# Nanobody mutations at the surface of the Nlp regulator

A glutamate in a loop, just past a helix that ends in two more glutamates and an asparagine, marks the site examined here. It belongs to the target, the putative transcriptional regulator Nlp from Gammaproteobacteria. The binder is a 125-residue nanobody. All structures and binding outcomes come from computation, and none is measured.

Target sequence: MADLDWHNAKIIAELRMKAQKSLRQLSEENELSPNTLAQALQRPYPKAERIIAAAIGVSPQTIWPSRYNTDGSTSRRKGKRSIAKSNPDYIAIEYKGGKK

Starting nanobody: QVQLVESGGGSVQAGGSLRLSCAASGSIDGVLSMGWFRQAPGKEREGVAALNSVFSRTYYANSVKGRFTVSLDNAKNTVYLQMNSLKPEDTALYYCAASNTVSRTRFLESTVKYWGQGTQVTVSA

Here is the predicted structure of the unmutated complex.
Amino acid sequence: MADLDWHNAKIIAELRMKAQKSLRQLSEENELSPNTLAQALQRPYPKAERIIAAAIGVSPQTIWPSRYNTDGSTSRRKGKRSIAKSNPDYIAIEYKGGKK
Amino acid sequence: QVQLVESGGGSVQAGGSLRLSCAASGSIDGVLSMGWFRQAPGKEREGVAALNSVFSRTYYANSVKGRFTVSLDNAKNTVYLQMNSLKPEDTALYYCAASNTVSRTRFLESTVKYWGQGTQVTVSA
Repeated sequence: MADLDWHNAKIIAELRMKAQKSLRQLSEENELSPNTLAQALQRPYPKAERIIAAAIGVSPQTIWPSRYNTDGSTSRRKGKRSIAKSNPDYIAIEYKGGKK
Repeated sequence: QVQLVESGGGSVQAGGSLRLSCAASGSIDGVLSMGWFRQAPGKEREGVAALNSVFSRTYYANSVKGRFTVSLDNAKNTVYLQMNSLKPEDTALYYCAASNTVSRTRFLESTVKYWGQGTQVTVSA
């Protein structure tokens, strides 16, 4: 099942072909730090996965089937998160209140 | 392609309420933000309210804060605009809009990929 995920090189190529963008450009267009979306290439990051998949024009489950259940919900590891003890950087950019 | 179909427009007296609906259909996988713009006669089209589903954030124009509420029914792919305490200044053609990007600060017209045809809202004094 995990071997059905797109290779990182395919993801990057599809983004170039379908959206004419790099991950850095896509991050900046979505008001994220330049490296934020690339984190989805390394580990599950559902919010970043949705942004990448939308730019390519497919569902996130199409790119990373191993990260999703058949109903489209994210696959959950055990009750405690395996990486939560180190340094949680789940959201790279905080939303700041309204500019006028 | 994504089709946006608005409904719920009409005429109401000042102080009244209306609820607009916008149903999205087609290839909606890439729709990350939905919202509403309006254009009054002789004025530029302006953003009214929007939400993005990635960060669960909403945006409201200052002129409608506290009176209008945007919401989303994911099961129906339908965004709603509840408009309360309507004023004659709210009279406009209201457009549903959808984008394949998110903004954390506002819903920018330049990011809109799909437009509805518009539904008229008329508020009489």

Numbering runs sequentially along each chain and follows no antibody scheme. Every mutation is in the binder, and each variant is made from, and compared with, the best design so far.

## The three binder loops

Predicted binding to the target after R104E is reduced. The mutation reverses a charge in CDR3. Neither the starting design nor the variant settles into a reliable placement on the target, so no particular contact accounts for the loss.

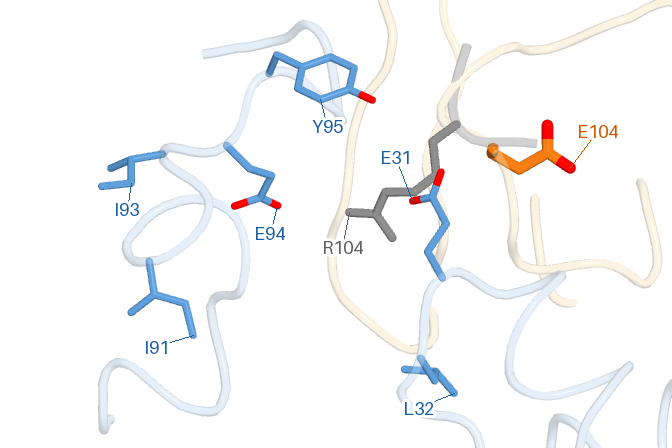
R104E near the target's E31, L32 and Y95, with the old side chain in gray, the new one in orange and target residues in blue. Each close-up shows one of several predicted models, with close polar atoms joined by dashes; the text follows the consensus of the predictions, so the two can differ.

The F55Y variant is predicted to be destabilizing for binding. It adds a hydroxyl to an aromatic ring in CDR2, but the docking is uncertain with either ring and offers no explanation.

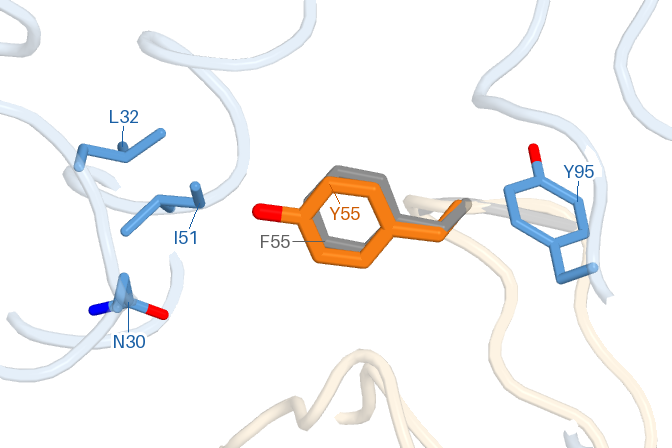
F55Y with the target's N30, L32, I51 and Y95, the old binder overlaid on the new pose.

The computed binding outcome for L32V is a loss. Valine shortens a hydrophobic side chain in the binder's CDR1 and branches closer to the backbone. The complex is still too poorly defined to show whether reach or shape matters.

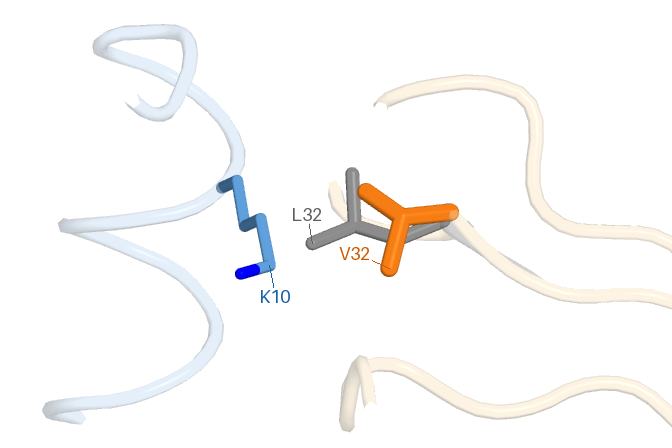
L32V with the target's K10, the old binder overlaid on the new pose.

For S53M, predicted binding is down. A small hydroxyl side chain in CDR2 gives way to a long, nonpolar one, again without a trustworthy arrangement of the two proteins.

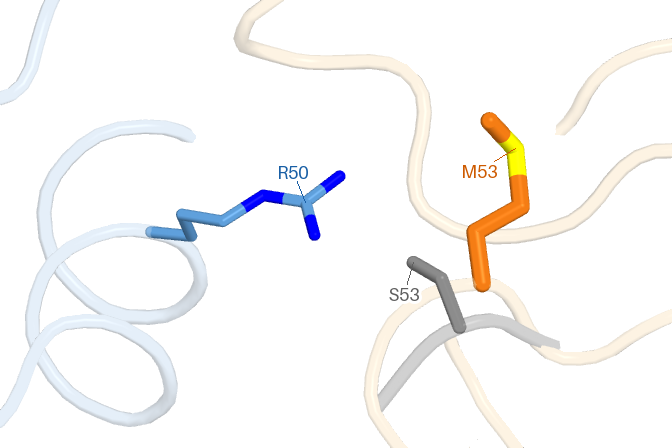
S53M with the target's R50, the old binder overlaid on the new pose.

Modelled binding after D29E + L32Y is reduced. Both mutations enlarge CDR1 side chains, one acidic and one hydrophobic. Their effects cannot be separated, and the binder's position remains unresolved. The starting design is still the best so far.

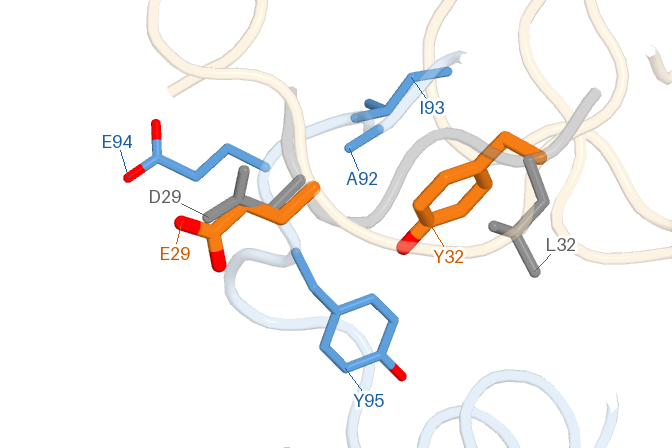
D29E + L32Y with the target's A92 to Y95, the old binder overlaid on the new pose.

The R57N variant is predicted to be strongly stabilizing for binding. The nanobody now adopts a well-defined pose, although its N57, in CDR2, makes no consistent contact with the target. Nearby binder residues lie against the target's K47 and R50, so removing a long, positive side chain may ease the loop's approach to this basic patch. That reason is an inference, since the earlier design has no dependable structure for comparison. R57N is carried forward.

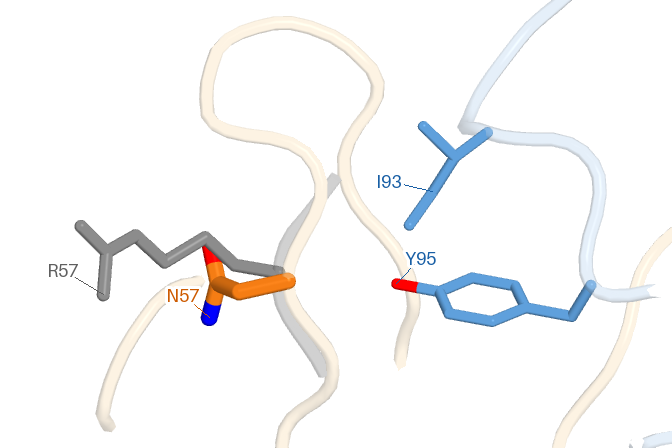
R57N with the target's I93 and Y95, the old binder overlaid on the new pose.

## Contacts from CDR1 through CDR3

The computed binding outcome for G30T is a wash. The binder's glycine, in CDR1, only grazes the target's A54, whereas threonine rests against both A54 and G57, where a helix gives way to a loop. The pose shifts, and the binder's L32 gains contact with the target's R50. The extra packing brings no clear advantage, and the mutation is set aside.

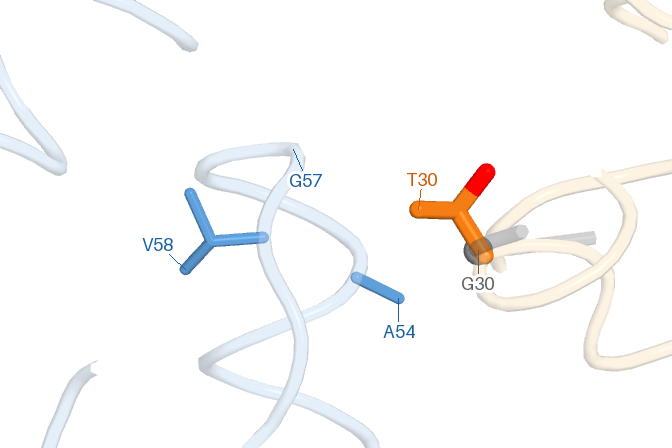
G30T beside the target's A54, G57 and V58.

For T105S, predicted binding is flat. The binder's T105, in CDR3, hydrogen bonds to the target's E31 through both its backbone and its side chain. Serine preserves both bonds despite a shift in pose, which suggests that the threonine methyl group contributes little. T105 stays.

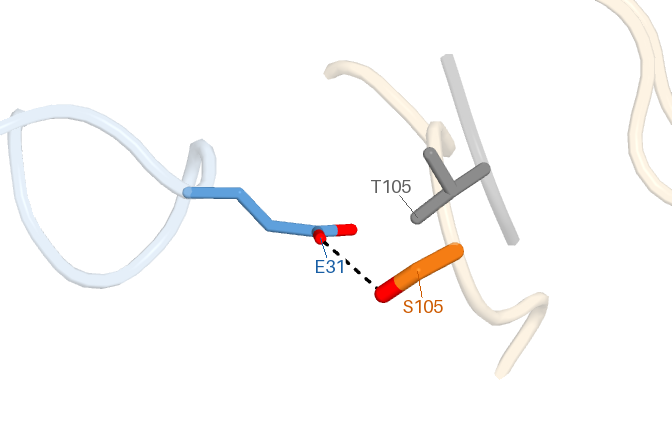
T105S beside the target's E31.

Predicted binding after S53E + V102K is sharply reduced. In the best design so far, the binder's S53 makes backbone and side-chain hydrogen bonds to the target's R50. The binder's V102 forms a backbone hydrogen bond to the target's N30 and fits against N30 and I51. With both replaced, the defined pose disappears. Glutamate may be too long for the serine's place despite its complementary charge, and lysine may be a poor neighbor for the nonpolar I51, but the pair does not reveal which mutation is responsible.

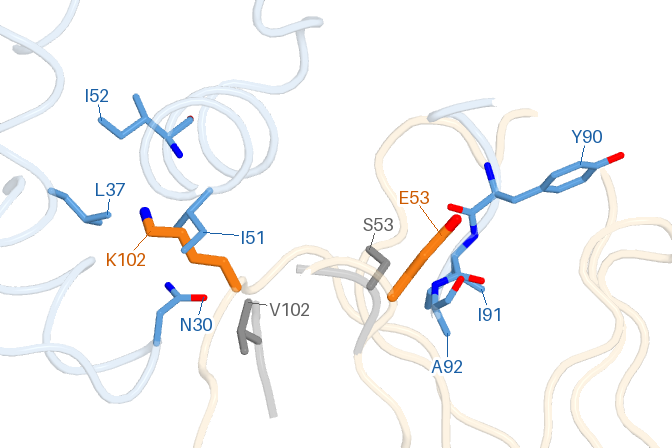
S53E + V102K with target residues including N30, I51 and I52, the variant overlaid on the earlier design's pose.

The I28D variant is predicted to be neutral for binding. The binder's I28, in CDR1, has no lasting contact with the target, and aspartate only brushes Y95 near the target's C terminus. As the pose adjusts, the binder's D29 gains packing with the target's V58 and S59, and its T101 with N30. Meanwhile the binder's V102 loses packing with N30, and its R104 with E31. These exchanges may roughly cancel, and I28 is retained.

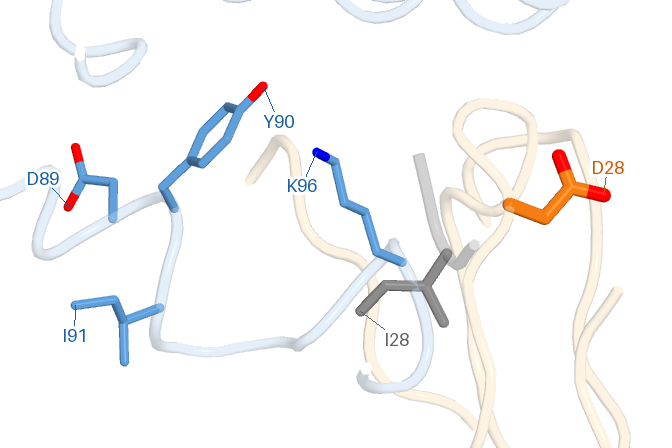
I28D with the target's D89, Y90, I91 and K96.

## CDR2 and the target's K47 and R50

The computed binding outcome for S53I is a loss. Isoleucine lies against the target's R50 and Y95, but both of serine's hydrogen bonds to R50 are gone. The pose moves and the binder's L32 also meets R50. Added nonpolar contact apparently does not replace the close polar fit of serine, which is kept.

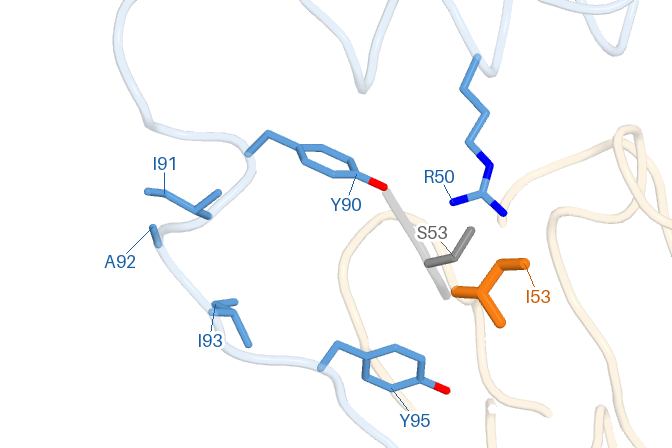
S53I with target residues including R50 and Y95.

For F55D, predicted binding is down. The binder's phenylalanine covers the target's L32 and K47, while aspartate makes only marginal contact with K47 and forms no salt bridge. In the shifted pose, the binder's V54 loses its packing with the target's I51, although the binder's R104 gains a hydrogen bond to the backbone of the target's N30. This patch seems to favor a nonpolar ring, which can lie along a leucine and the hydrocarbon part of a lysine, over an opposite charge. F55 stays.

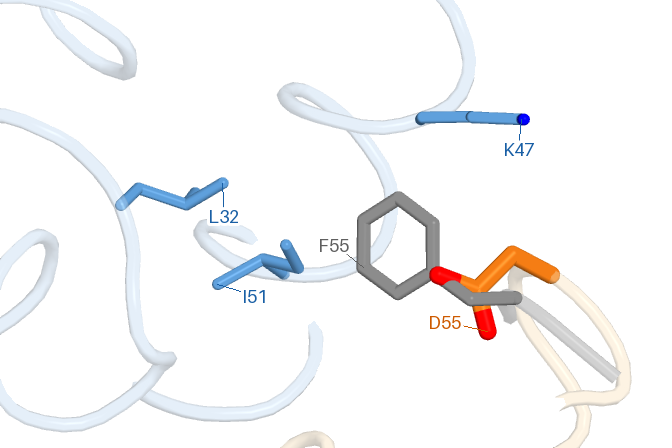
F55D beside the target's L32, K47 and I51.

## CDR3 and the target's E29 to E31

Predicted binding after T101I is improved. The binder's threonine packs against the target's E29 alone, while isoleucine, with a shift in pose, reaches both E29 and N30. Isoleucine keeps the branched shape and replaces a hydroxyl that has no hydrogen bond to the target. It probably covers more of the carbon-rich parts of these two polar residues at the end of the helix. T101I joins R57N in the best design so far.

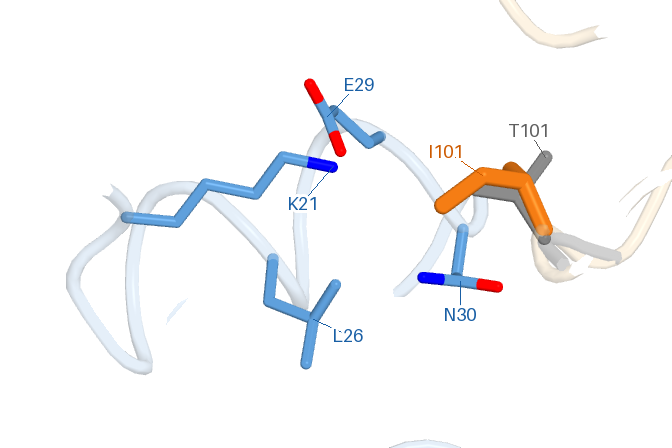
T101I beside the target's K21, L26, E29 and N30.

The R104Y + T105H variant is predicted to be strongly destabilizing for binding. Both binder positions grip the target's E31. Tyrosine retains the packing and the hydrogen bond made by the backbone at position 104, but loses the arginine side chain's bond to the E31 backbone. Histidine keeps the same kinds of contact as threonine. The pose shifts, and the binder's F55 gains contact with the target's I51. The lost bond, the removal of positive charge from an acidic region and the bulk of two rings may all contribute. The contacts alone do not explain so large a drop, and neither mutation is adopted.

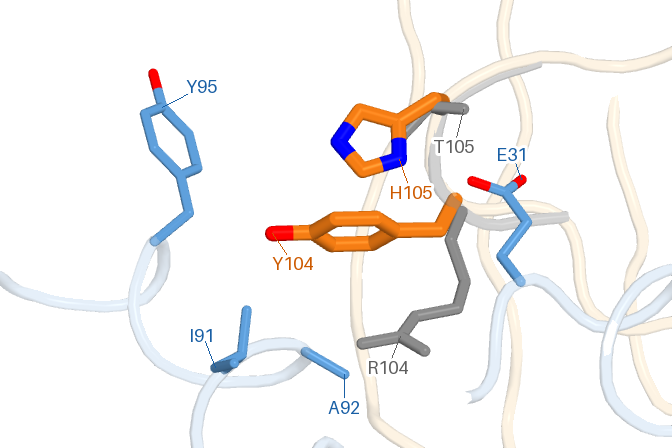
R104Y + T105H with target residues including E31 and Y95, the old binder overlaid on the new pose.

The computed binding outcome for V31E + T105R is a loss. The binder's V31, in CDR1, lightly touches the target's R50, and glutamate in its place finds no steady partner. Arginine at binder position 105 keeps the backbone hydrogen bond and packing with the target's E31, and trades the hydroxyl's hydrogen bond for a salt bridge. The pose also moves. Either mutation could carry the cost, so the result shows only that a new salt bridge does not guarantee a better predicted complex.

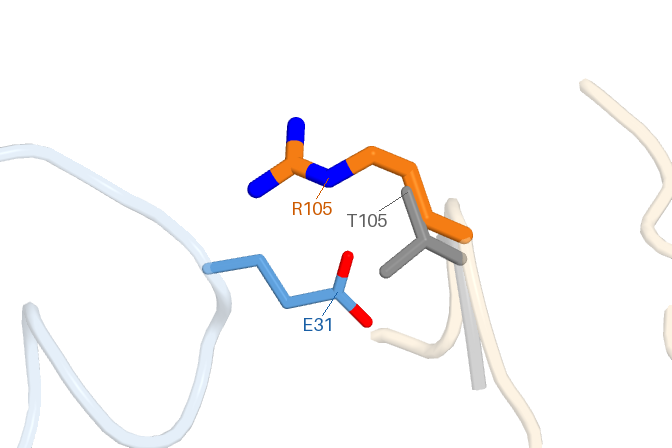
T105R beside the target's E31.

For T105S, now in the design containing T101I, predicted binding is flat. Serine gives up threonine's packing against the target's E31 and the pose shifts, but both hydrogen bonds persist. This agrees with the earlier substitution and suggests that a short hydroxyl side chain is sufficient. T105 is retained.

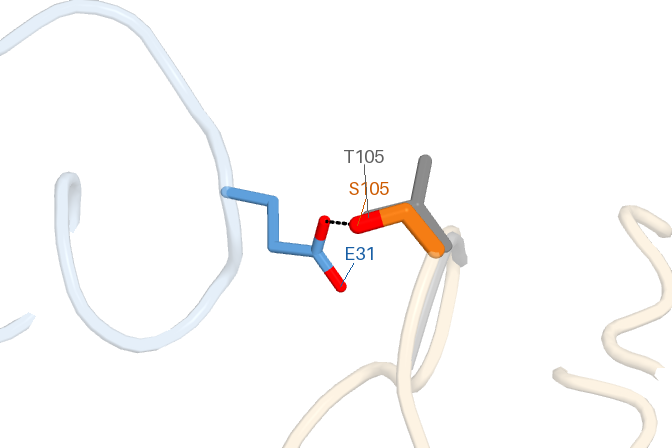
T105S with the target's E31.

## The binder loops around the target's R50 to S59

Predicted binding after G30T + F107W is improved. Threonine again turns a glancing contact with the target's A54 into packing against A54 and G57, and the binder's D29 gains contact with the target's S59. Position 107, in CDR3, has no persistent target contact as either phenylalanine or tryptophan. G30T alone was neutral before T101I was present, so the gain could come from the changed background, an indirect effect of tryptophan on the loop, or the combination. Both mutations are carried forward.

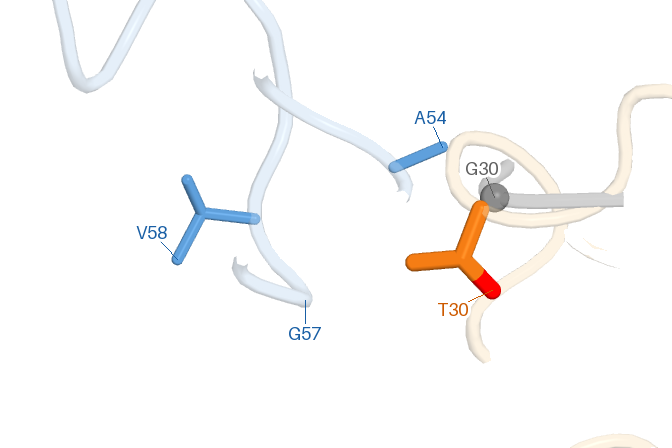
G30T with the target's A54, G57 and V58.

The S53Q variant is predicted to be destabilizing for binding. The backbone hydrogen bond to the target's R50 survives, but glutamine does not reproduce serine's side-chain bond. The binder's L32 loses packing with R50 and its N100 with the target's A54, while its V54 gains contact with the target's I51. Polarity alone appears insufficient: every replacement tried for S53 is larger, and every variant carrying one fares worse. Serine stays.

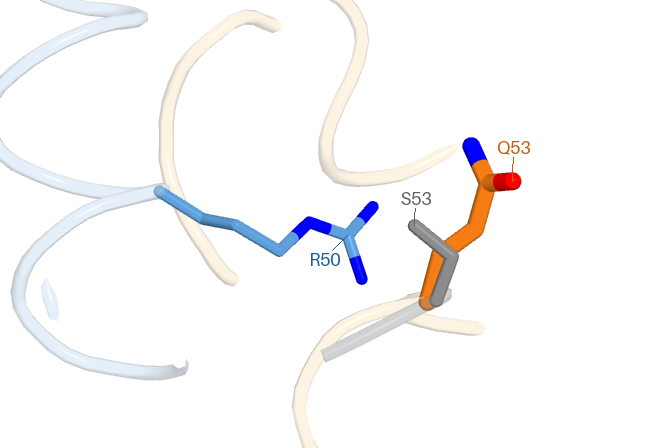
S53Q beside the target's R50.

## The assembled interface

The best design overall carries G30T + R57N + T101I + F107W. It has a confidently modelled interface and is predicted to bind far better than the starting nanobody.

Final nanobody: QVQLVESGGGSVQAGGSLRLSCAASGSIDTVLSMGWFRQAPGKEREGVAALNSVFSNTYYANSVKGRFTVSLDNAKNTVYLQMNSLKPEDTALYYCAASNIVSRTRWLESTVKYWGQGTQVTVSA

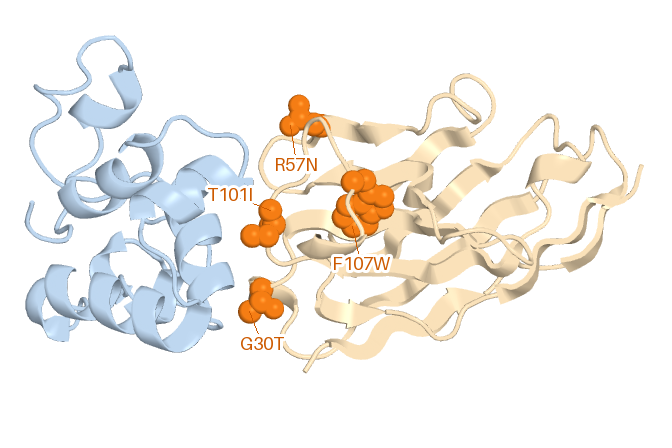
The whole final complex, with the target in pale blue, the binder in pale orange and the side chains that differ from the start as orange spheres.

The predictions favor a CDR3 that follows the target's E29 to E31 with both packing and hydrogen bonds. Branched, nonpolar side chains at binder positions 101 and 102 cover the target's E29, N30 and I51. The binder's R104 and a short hydroxyl side chain at 105, either threonine or serine, hydrogen bond to E31. The binder's R106 adds packing with E31 and a bond to the E29 backbone, although it is never varied.

On the neighboring helix, the predictions favor a small serine at binder position 53 to bond with the target's R50, and phenylalanine at 55 to cover the target's L32 and K47. In CDR1, the binder's L32 lies across the target's R50, I51 and A54, while its T30 meets A54 and G57. The benefit of T30 appears only together with W107.

The changes to avoid are larger side chains at binder position 53, aspartate or tyrosine at 55, paired rings at 104 and 105, and charges added simply to complement a nearby target residue. The predictions also strongly favor asparagine over arginine at binder position 57, even though the asparagine makes no steady contact with the target.